# Fitting an antibody to MAB_3451c

How can an antibody cover a surface that mixes opposite charges, oily side chains and exposed backbone? That is the problem at this site on UPF0145 protein MAB_3451c from Mycobacteroides abscessus, where a helix ends beside loops and strands. Burying hydrocarbon is generally favorable, but polar groups stripped of water need new partners.

Target sequence: MIIVTSNDIPGYKIAAVFGEVFGLTVRSRHIGSNLAASFKSIAGGELKGITQLLHESRREALARLAAEAEARGANAVVAFRFETTEYANTGVEVCAYGTAVGIQPIQ

Starting antibody Fv: VH: QITLKESGPTLVKPTQTLTLTCSFSGFSLSTSPANFGWIRQPPGKALEWLALISRYDNKMHTTSLKTRLTISKDTSKNQVVLTMTNMDPVDTATYYCARTRLIDSGIYPVADIWGQGTTVTVSS VL: ELVLTQPPSVSAAPGQKVTISCSGSSSNTGKQPVSWYQQLPGTAPKLLIYDNNKRPSGIPDRFSGSKSGTSATLGITGLQTGDEADYYCGTYDFSTWLNVFGGGTELTVL

Co-folded model of the target and the binder:
Amino acid sequence: MIIVTSNDIPGYKIAAVFGEVFGLTVRSRHIGSNLAASFKSIAGGELKGITQLLHESRREALARLAAEAEARGANAVVAFRFETTEYANTGVEVCAYGTAVGIQPIQ
Amino acid sequence: QITLKESGPTLVKPTQTLTLTCSFSGFSLSTSPANFGWIRQPPGKALEWLALISRYDNKMHTTSLKTRLTISKDTSKNQVVLTMTNMDPVDTATYYCARTRLIDSGIYPVADIWGQGTTVTVSS
Amino acid sequence: ELVLTQPPSVSAAPGQKVTISCSGSSSNTGKQPVSWYQQLPGTAPKLLIYDNNKRPSGIPDRFSGSKSGTSATLGITGLQTGDEADYYCGTYDFSTWLNVFGGGTELTVL
């Protein structure tokens, strides 16, 4: 699966459009404290436990996005973006979204 | 562990319609990102893709057999169904159910999981 | 139409190396990666190589793949009698959005 922030992929044409796709994760605020303990420190400039949590959340959201695109028969996602939102002061939502497409090489 | 199992008649008369069912275990068809379909192999001959279906009901058919093939899914039974009309002795083959996936960052699906196959003989 | 050509048979002694070729009939084969499948006698095919040269988990490294232009090669080293099988190359056909297979190659270990 090729996933890009651009609307086009050089060397390929969009031959089919499968519509919008989403990949969502929601993490508890308390899980950051448990991860911080696993990484031995919380530094004043960077909260390494929270950084690791956000990295894992983005990776998981992207994997879910790719799975939704593949489930539609797509081989690529264009105009990909992340959005993040604090959910009800209890968690952080990470959303990956884009347009699922079928691409072919330009001949 | 994901398994695919083909079922259906082993003997069909010419002109009859063949219906083959692929049953899945180890996952739910309603949540899998994979695509599923059918491949056949005539005795002593090469493999040929027949049809493929996505979770969201996008369908692909081999051009030469498109008018004879119907592929569908039954998510309540966790099954994919192939129907092939107007069977002929040349359609005698082993029929495989298979899963296709995009592996890594690839854009070209491959058949990564296969059923054991079911042999269908078309004879009067 | 996309056609993949393989030799009908190859043979080698146990412990030796063998190669199996796969040649495309169109320019699309030169742009698209090749996969390889092993079909042991009386069994379903199994994915052996994908993306020209990558192995799925559980495939030993004595199986290798390469591609140059419109031609692809499966290499098998340290041949075992259990490697006797039919081997198929495959590639993606954008005219149907399905894979196509080569004619297959029968490997005999003598």

All structures and outcomes here are computed predictions, untested by experiment. Binder residues are marked HC (heavy chain) or LC (light chain), and unmarked residues belong to the target. Numbering runs sequentially along each chain. Each trial mutates the working design, the best so far.

## HC Arg101Pro, HC Ser105Lys and LC Phe94Ser

Problem: Do these mutations weaken or strengthen the binder's predicted grip?

Solution: They weaken it greatly and are discarded. HC Arg101 forms a salt bridge with Glu70, LC Phe94 rests against Gln104 and Pro105, and HC Ser105 grazes Met1 and Ile2. The variant has no reliable placement on the target. Losing a charge pair and an aromatic contact could explain this, but no mutation is isolated.

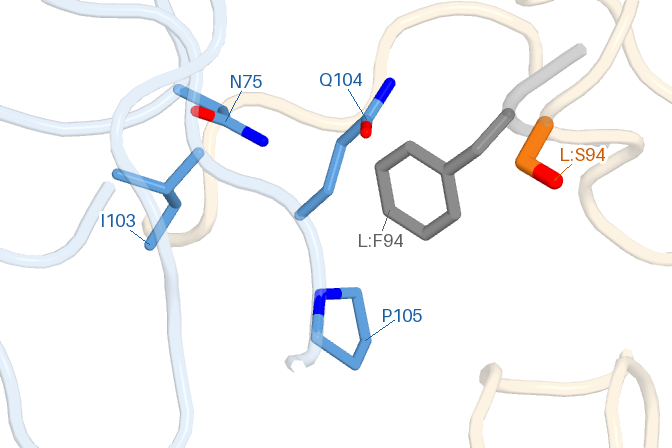
LC Phe94Ser overlaid on the earlier pose near Asn75, Ile103, Gln104 and Pro105, with the old side chain gray, the new orange and target residues blue. In every panel, a dashed line is a polar contact in that particular model; only those that persist from model to model count as bonds in the text.

## HC Pro33Ser, HC Ser54Asn and HC Pro109Trp

Problem: What does this set do to predicted affinity?

Solution: It reduces it sharply and is dropped. HC Pro33 touches Ala67 and shares a backbone hydrogen bond with Ala71, while the other two positions make little contact. The variant's pose is uncertain. Replacing two rigid prolines may loosen their loops.

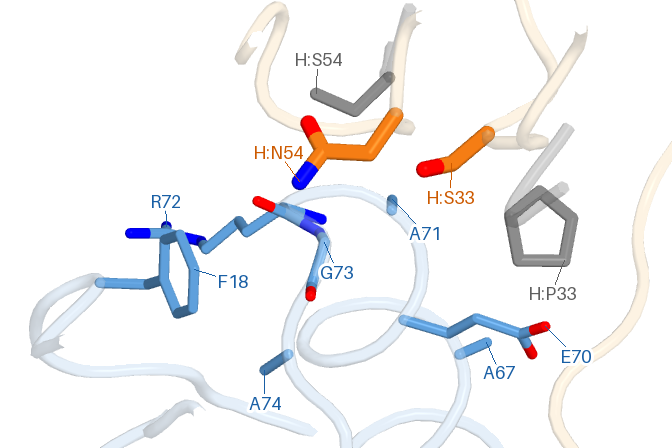
HC Ser54Asn and HC Pro33Ser overlaid on the earlier pose near Ala67, Ala71 and Arg72.

## HC Pro109Trp

Problem: If built, would this variant be expected to outbind the working design?

Solution: Probably not; it would fall short, so proline stays. HC Pro109 has no consistent target contact, and the tryptophan variant finds no dependable pose. Lost contacts cannot explain the result.

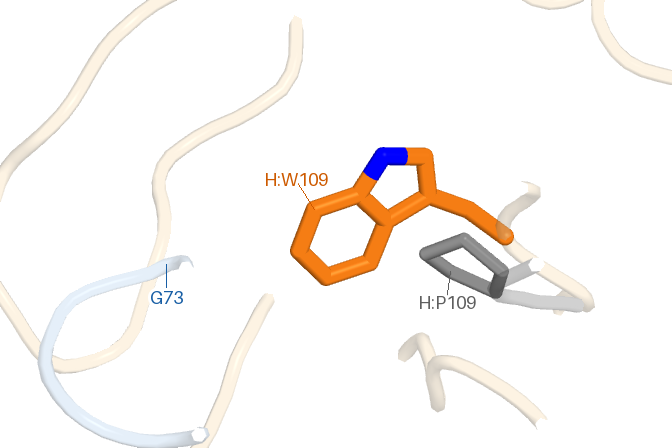
HC Pro109Trp overlaid on the earlier pose near Gly73.

## HC Ser54Asn, HC Tyr56Asp and HC Ser105Leu

Problem: Which better describes this variant as modelled, a stronger binder or a weaker one?

Solution: Neither; it is about equivalent and is not kept. HC Tyr56 hydrogen-bonds to Glu68 and lies against Ala71 and Arg72, whereas aspartate only brushes the latter two. HC Asn58 loses its bond to the Arg72 backbone. New hydrogen bonds may compensate, from HC Asn54 to the Ala71 backbone and from HC Asp104 to that of Met1. HC Leu105 stays peripheral.

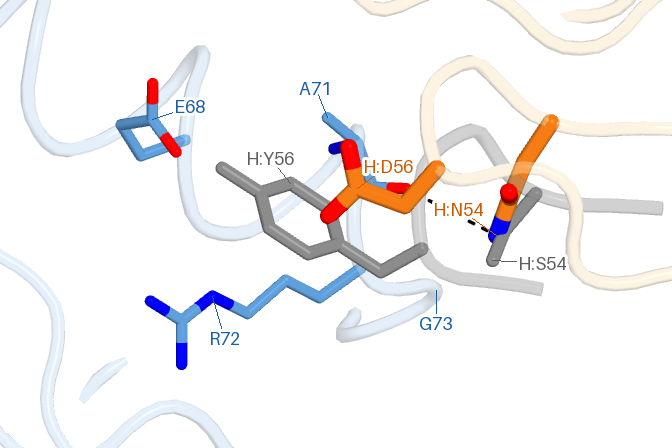
HC Tyr56Asp and HC Ser54Asn beside Glu68, Ala71, Arg72 and Gly73.

## HC Thr100Val

Problem: Is this mutation predicted to strengthen or weaken binding?

Solution: It is predicted to weaken it greatly, so threonine stays. HC Thr100 only skims Glu70, yet the variant cannot be placed reliably. Valine is similar in size but lacks the hydroxyl, which may support the loop's shape.

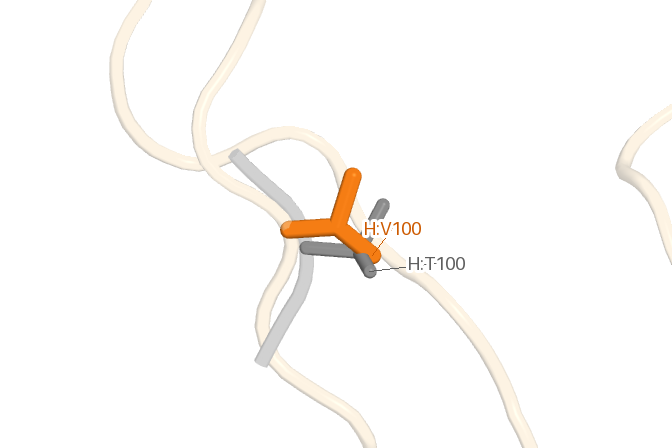
HC Thr100Val, with no target residue close enough to draw.

## HC Pro33Thr, HC Ser54Asn and HC Asn58Asp

Problem: This variant and the working design are predicted to bind about equally. True or false?

Solution: False; the variant fares far worse and is dropped. HC Pro33 meets Ala67 and Ala71, HC Ser54 grazes the helix end, and HC Asn58 touches Phe18 and bonds to the Arg72 backbone. With three mutations and no trustworthy new pose, the cause is unresolved.

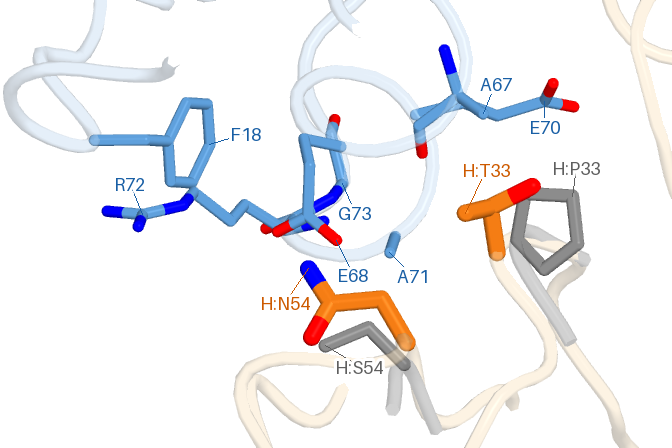
HC Pro33Thr and HC Ser54Asn overlaid on the earlier pose near Ala67, Ala71 and Arg72.

## HC Arg55Trp

Problem: Does this mutation weaken or strengthen the modelled grip?

Solution: Neither; it is essentially unchanged, and arginine stays. Tryptophan keeps the Ala71 contacts but gives up the Glu68 salt bridge. HC Arg101 also loses its bridge, and HC Pro33 its helix contacts. A new hydrogen bond from HC Asn35 to the Glu70 backbone, plus HC Ser54 settling against Arg72, may offset this.

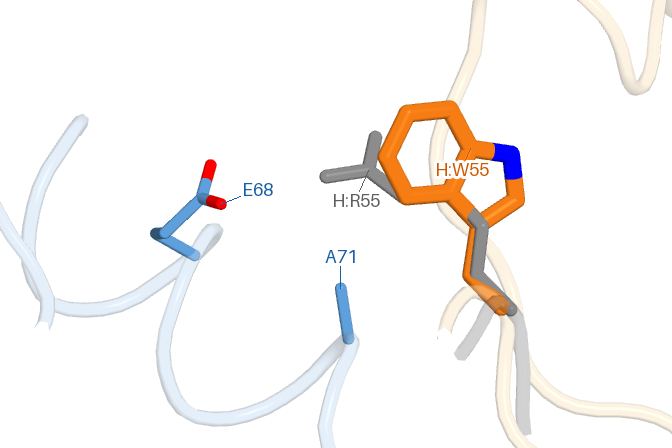
HC Arg55Trp beside Glu68 and Ala71.

## HC Asn35Arg, HC Tyr56Phe and HC Asp104Gly

Problem: What do these mutations do to computed affinity?

Solution: They raise it, and all three enter the working design. HC Gly104 makes a backbone hydrogen bond with Met1, which aspartate only brushed, perhaps because glycine bends more freely. HC Phe56 still covers Ala71 and Arg72 but lacks the hydroxyl that reached Glu68. HC Arg35, like the asparagine before it, hardly meets the target. Several backbone bonds to Ala71 disappear, and no single mutation can be credited.

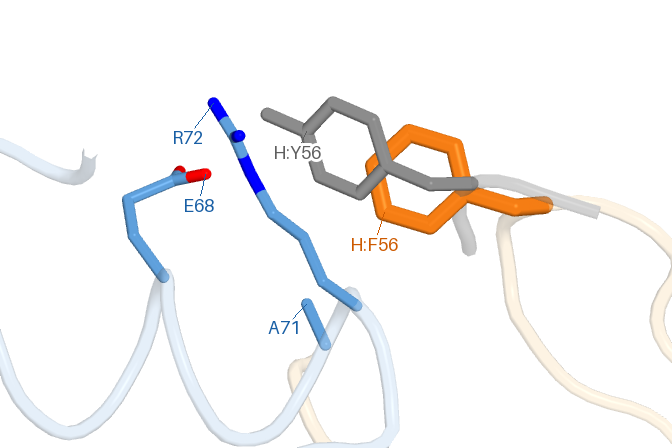
HC Tyr56Phe beside Glu68, Ala71 and Arg72.

## HC Phe56Met

Problem: If built, would this variant be expected to beat the working design?

Solution: Probably not; they would be even, so phenylalanine stays. Methionine keeps the contact with Arg72 but not with Ala71, suggesting that a ring is optional here.

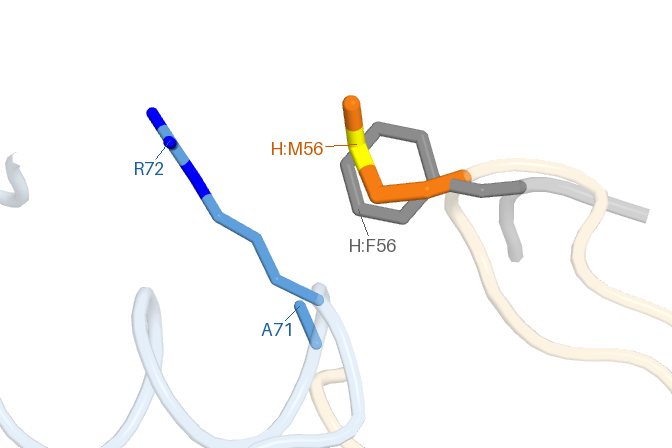
HC Phe56Met beside Ala71 and Arg72.

## HC Arg35Gln, HC Phe56Tyr and HC Gly104Asp

Problem: Is this variant modelled as a stronger binder or a weaker one?

Solution: Neither; it is about level and is not kept. HC Tyr56 regains its Glu68 hydrogen bond, HC Asp104 loses the Met1 bond, and HC Gln35 makes only glancing contact. Since two reversions cost nothing evident in this combination, neither HC Phe56 nor HC Gly104 appears essential.

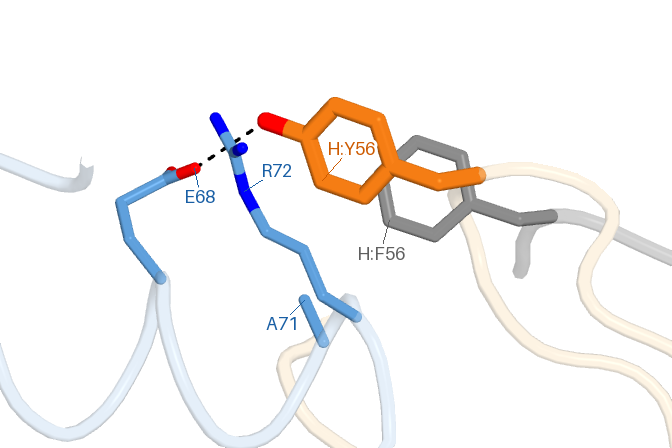
HC Phe56Tyr beside Glu68, Ala71 and Arg72.

## HC Ser32Met

Problem: Is this mutation predicted to strengthen or weaken binding?

Solution: It is predicted to weaken it, so serine stays. Both side chains merely graze Ala71. Elsewhere, HC Gly104 loses its Met1 bond, while LC Lys31 gains a bond to Gln107 and LC Trp97 meets Ala15. These mixed shifts offer no clear explanation.

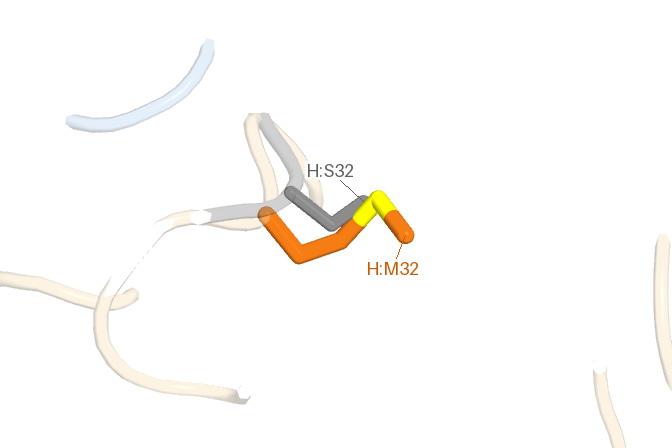
HC Ser32Met, with no target residue near enough to show.

## HC Asn58Asp

Problem: This variant and the working design are predicted to bind about equally. True or false?

Solution: False; the variant is predicted to bind better and becomes the working design. HC Asn58 by now has no stable target contact, whereas the similarly sized aspartate forms a salt bridge with Arg72. That pairing plausibly drives the gain, alongside new hydrogen bonds to the Ala71 backbone, although HC Arg55 loses its Glu68 bridge and HC Gly104 its Met1 bond.

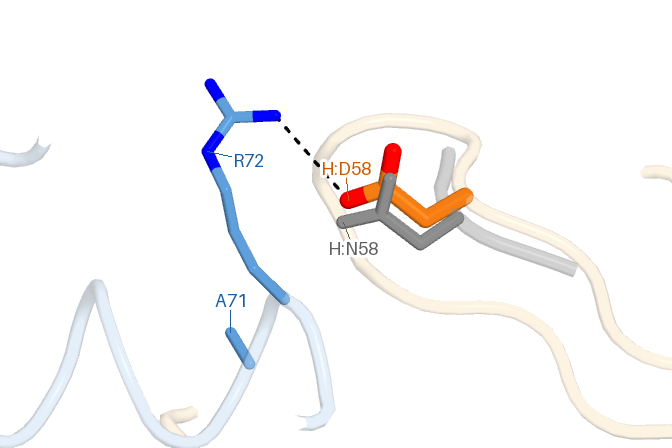
HC Asn58Asp beside Ala71 and Arg72, with the old binder overlaid on the new pose.

## HC Pro109Trp and LC Pro33Asp

Problem: Does this pair weaken or strengthen the predicted grip?

Solution: It strengthens it, and both are kept. Neither proline holds the target, but HC Trp109 lies across Gly73, Ala74 and Asn75, where small residues plausibly leave room for a broad ring. The Glu68 bridge and the HC Gly104 bond return, while bonds to the Ala71 backbone go. LC Asp33 makes no steady contact. Tryptophan alone hurts the starting design, so its fit here may depend on LC Asp33 or on the mutations adopted in between.

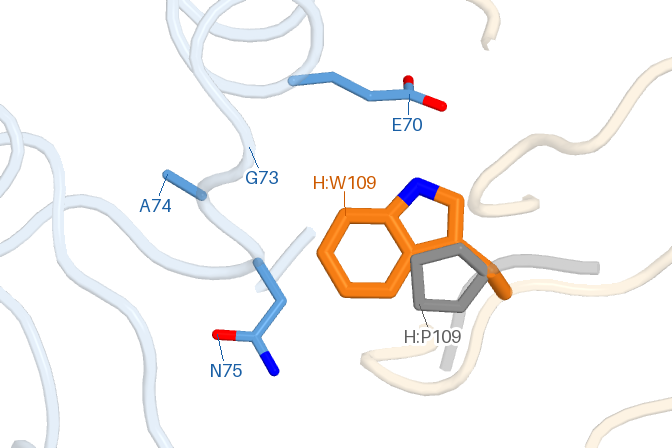
HC Pro109Trp beside Glu70, Gly73, Ala74 and Asn75.

## HC Pro33Ser, HC Arg35Gln and LC Val34Ile

Problem: What does this set do to expected affinity?

Solution: It reduces it sharply and is dropped. HC Ser33 keeps proline's contacts with Ala67 and Glu70, adding Ala71 and a hydrogen bond to Glu70. The other two positions make little or no contact before or after. HC Arg101 no longer nestles against Glu70, but contacts alone hardly explain so large a fall. Lost proline rigidity may contribute.

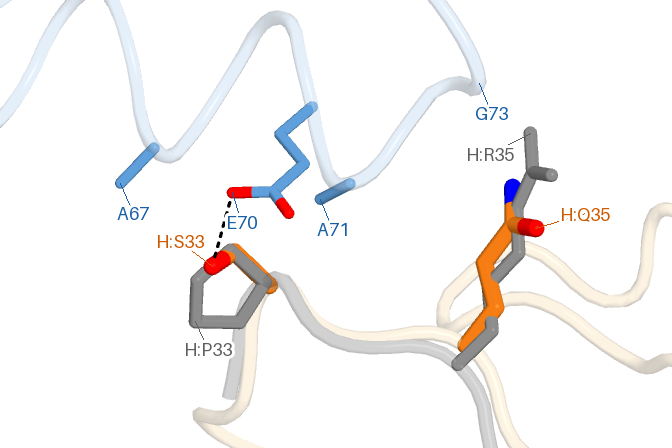
HC Pro33Ser and HC Arg35Gln beside Ala67, Glu70, Ala71 and Gly73.

## What does this target want?

The best design carries HC Asn35Arg, HC Tyr56Phe, HC Asn58Asp, HC Asp104Gly, HC Pro109Trp and LC Pro33Asp. It is predicted to bind far better than the start, with a confidently modelled interface.

Final sequence: VH: QITLKESGPTLVKPTQTLTLTCSFSGFSLSTSPARFGWIRQPPGKALEWLALISRFDDKMHTTSLKTRLTISKDTSKNQVVLTMTNMDPVDTATYYCARTRLIGSGIYWVADIWGQGTTVTVSS VL: ELVLTQPPSVSAAPGQKVTISCSGSSSNTGKQDVSWYQQLPGTAPKLLIYDNNKRPSGIPDRFSGSKSGTSATLGITGLQTGDEADYYCGTYDFSTWLNVFGGGTELTVL

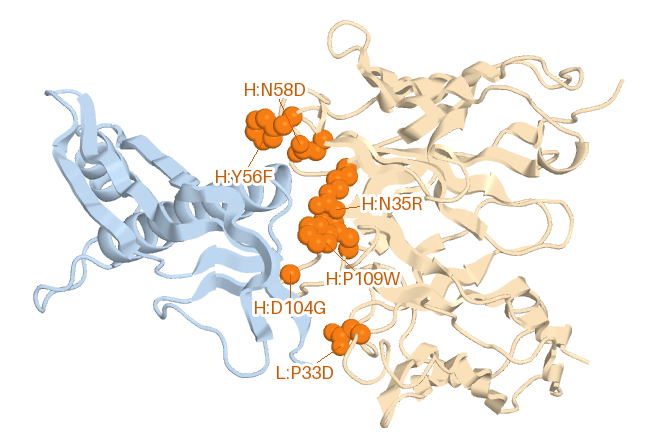
The final complex, with the target pale blue, the binder pale orange and side chains that differ from the start as orange spheres.

The predictions favor an interface centered on the third HC binding loop. HC Arg101 pairs with Glu70, hydrophobic HC Leu102 and HC Ile107 cover the patch around Met1, Ile2, Tyr12 and Asn75, and glycine backbones bond to Met1. In the final context, HC Trp109 adds a ring over Gly73 to Asn75. Aromatic LC Phe94 and LC Trp97 extend the coverage to Pro105 and Phe18.

Along the helix, they favor aspartate at HC 58, although its Arg72 bridge is not among the final contacts. HC 55 tolerates arginine or tryptophan, and HC 56 a ring or methionine. They argue against HC Thr100Val and HC Ser32Met, even though both positions scarcely reach the target. They also suggest caution in replacing HC Pro33, HC Arg101 or LC Phe94: every variant that does so fares far worse, though always with other mutations present.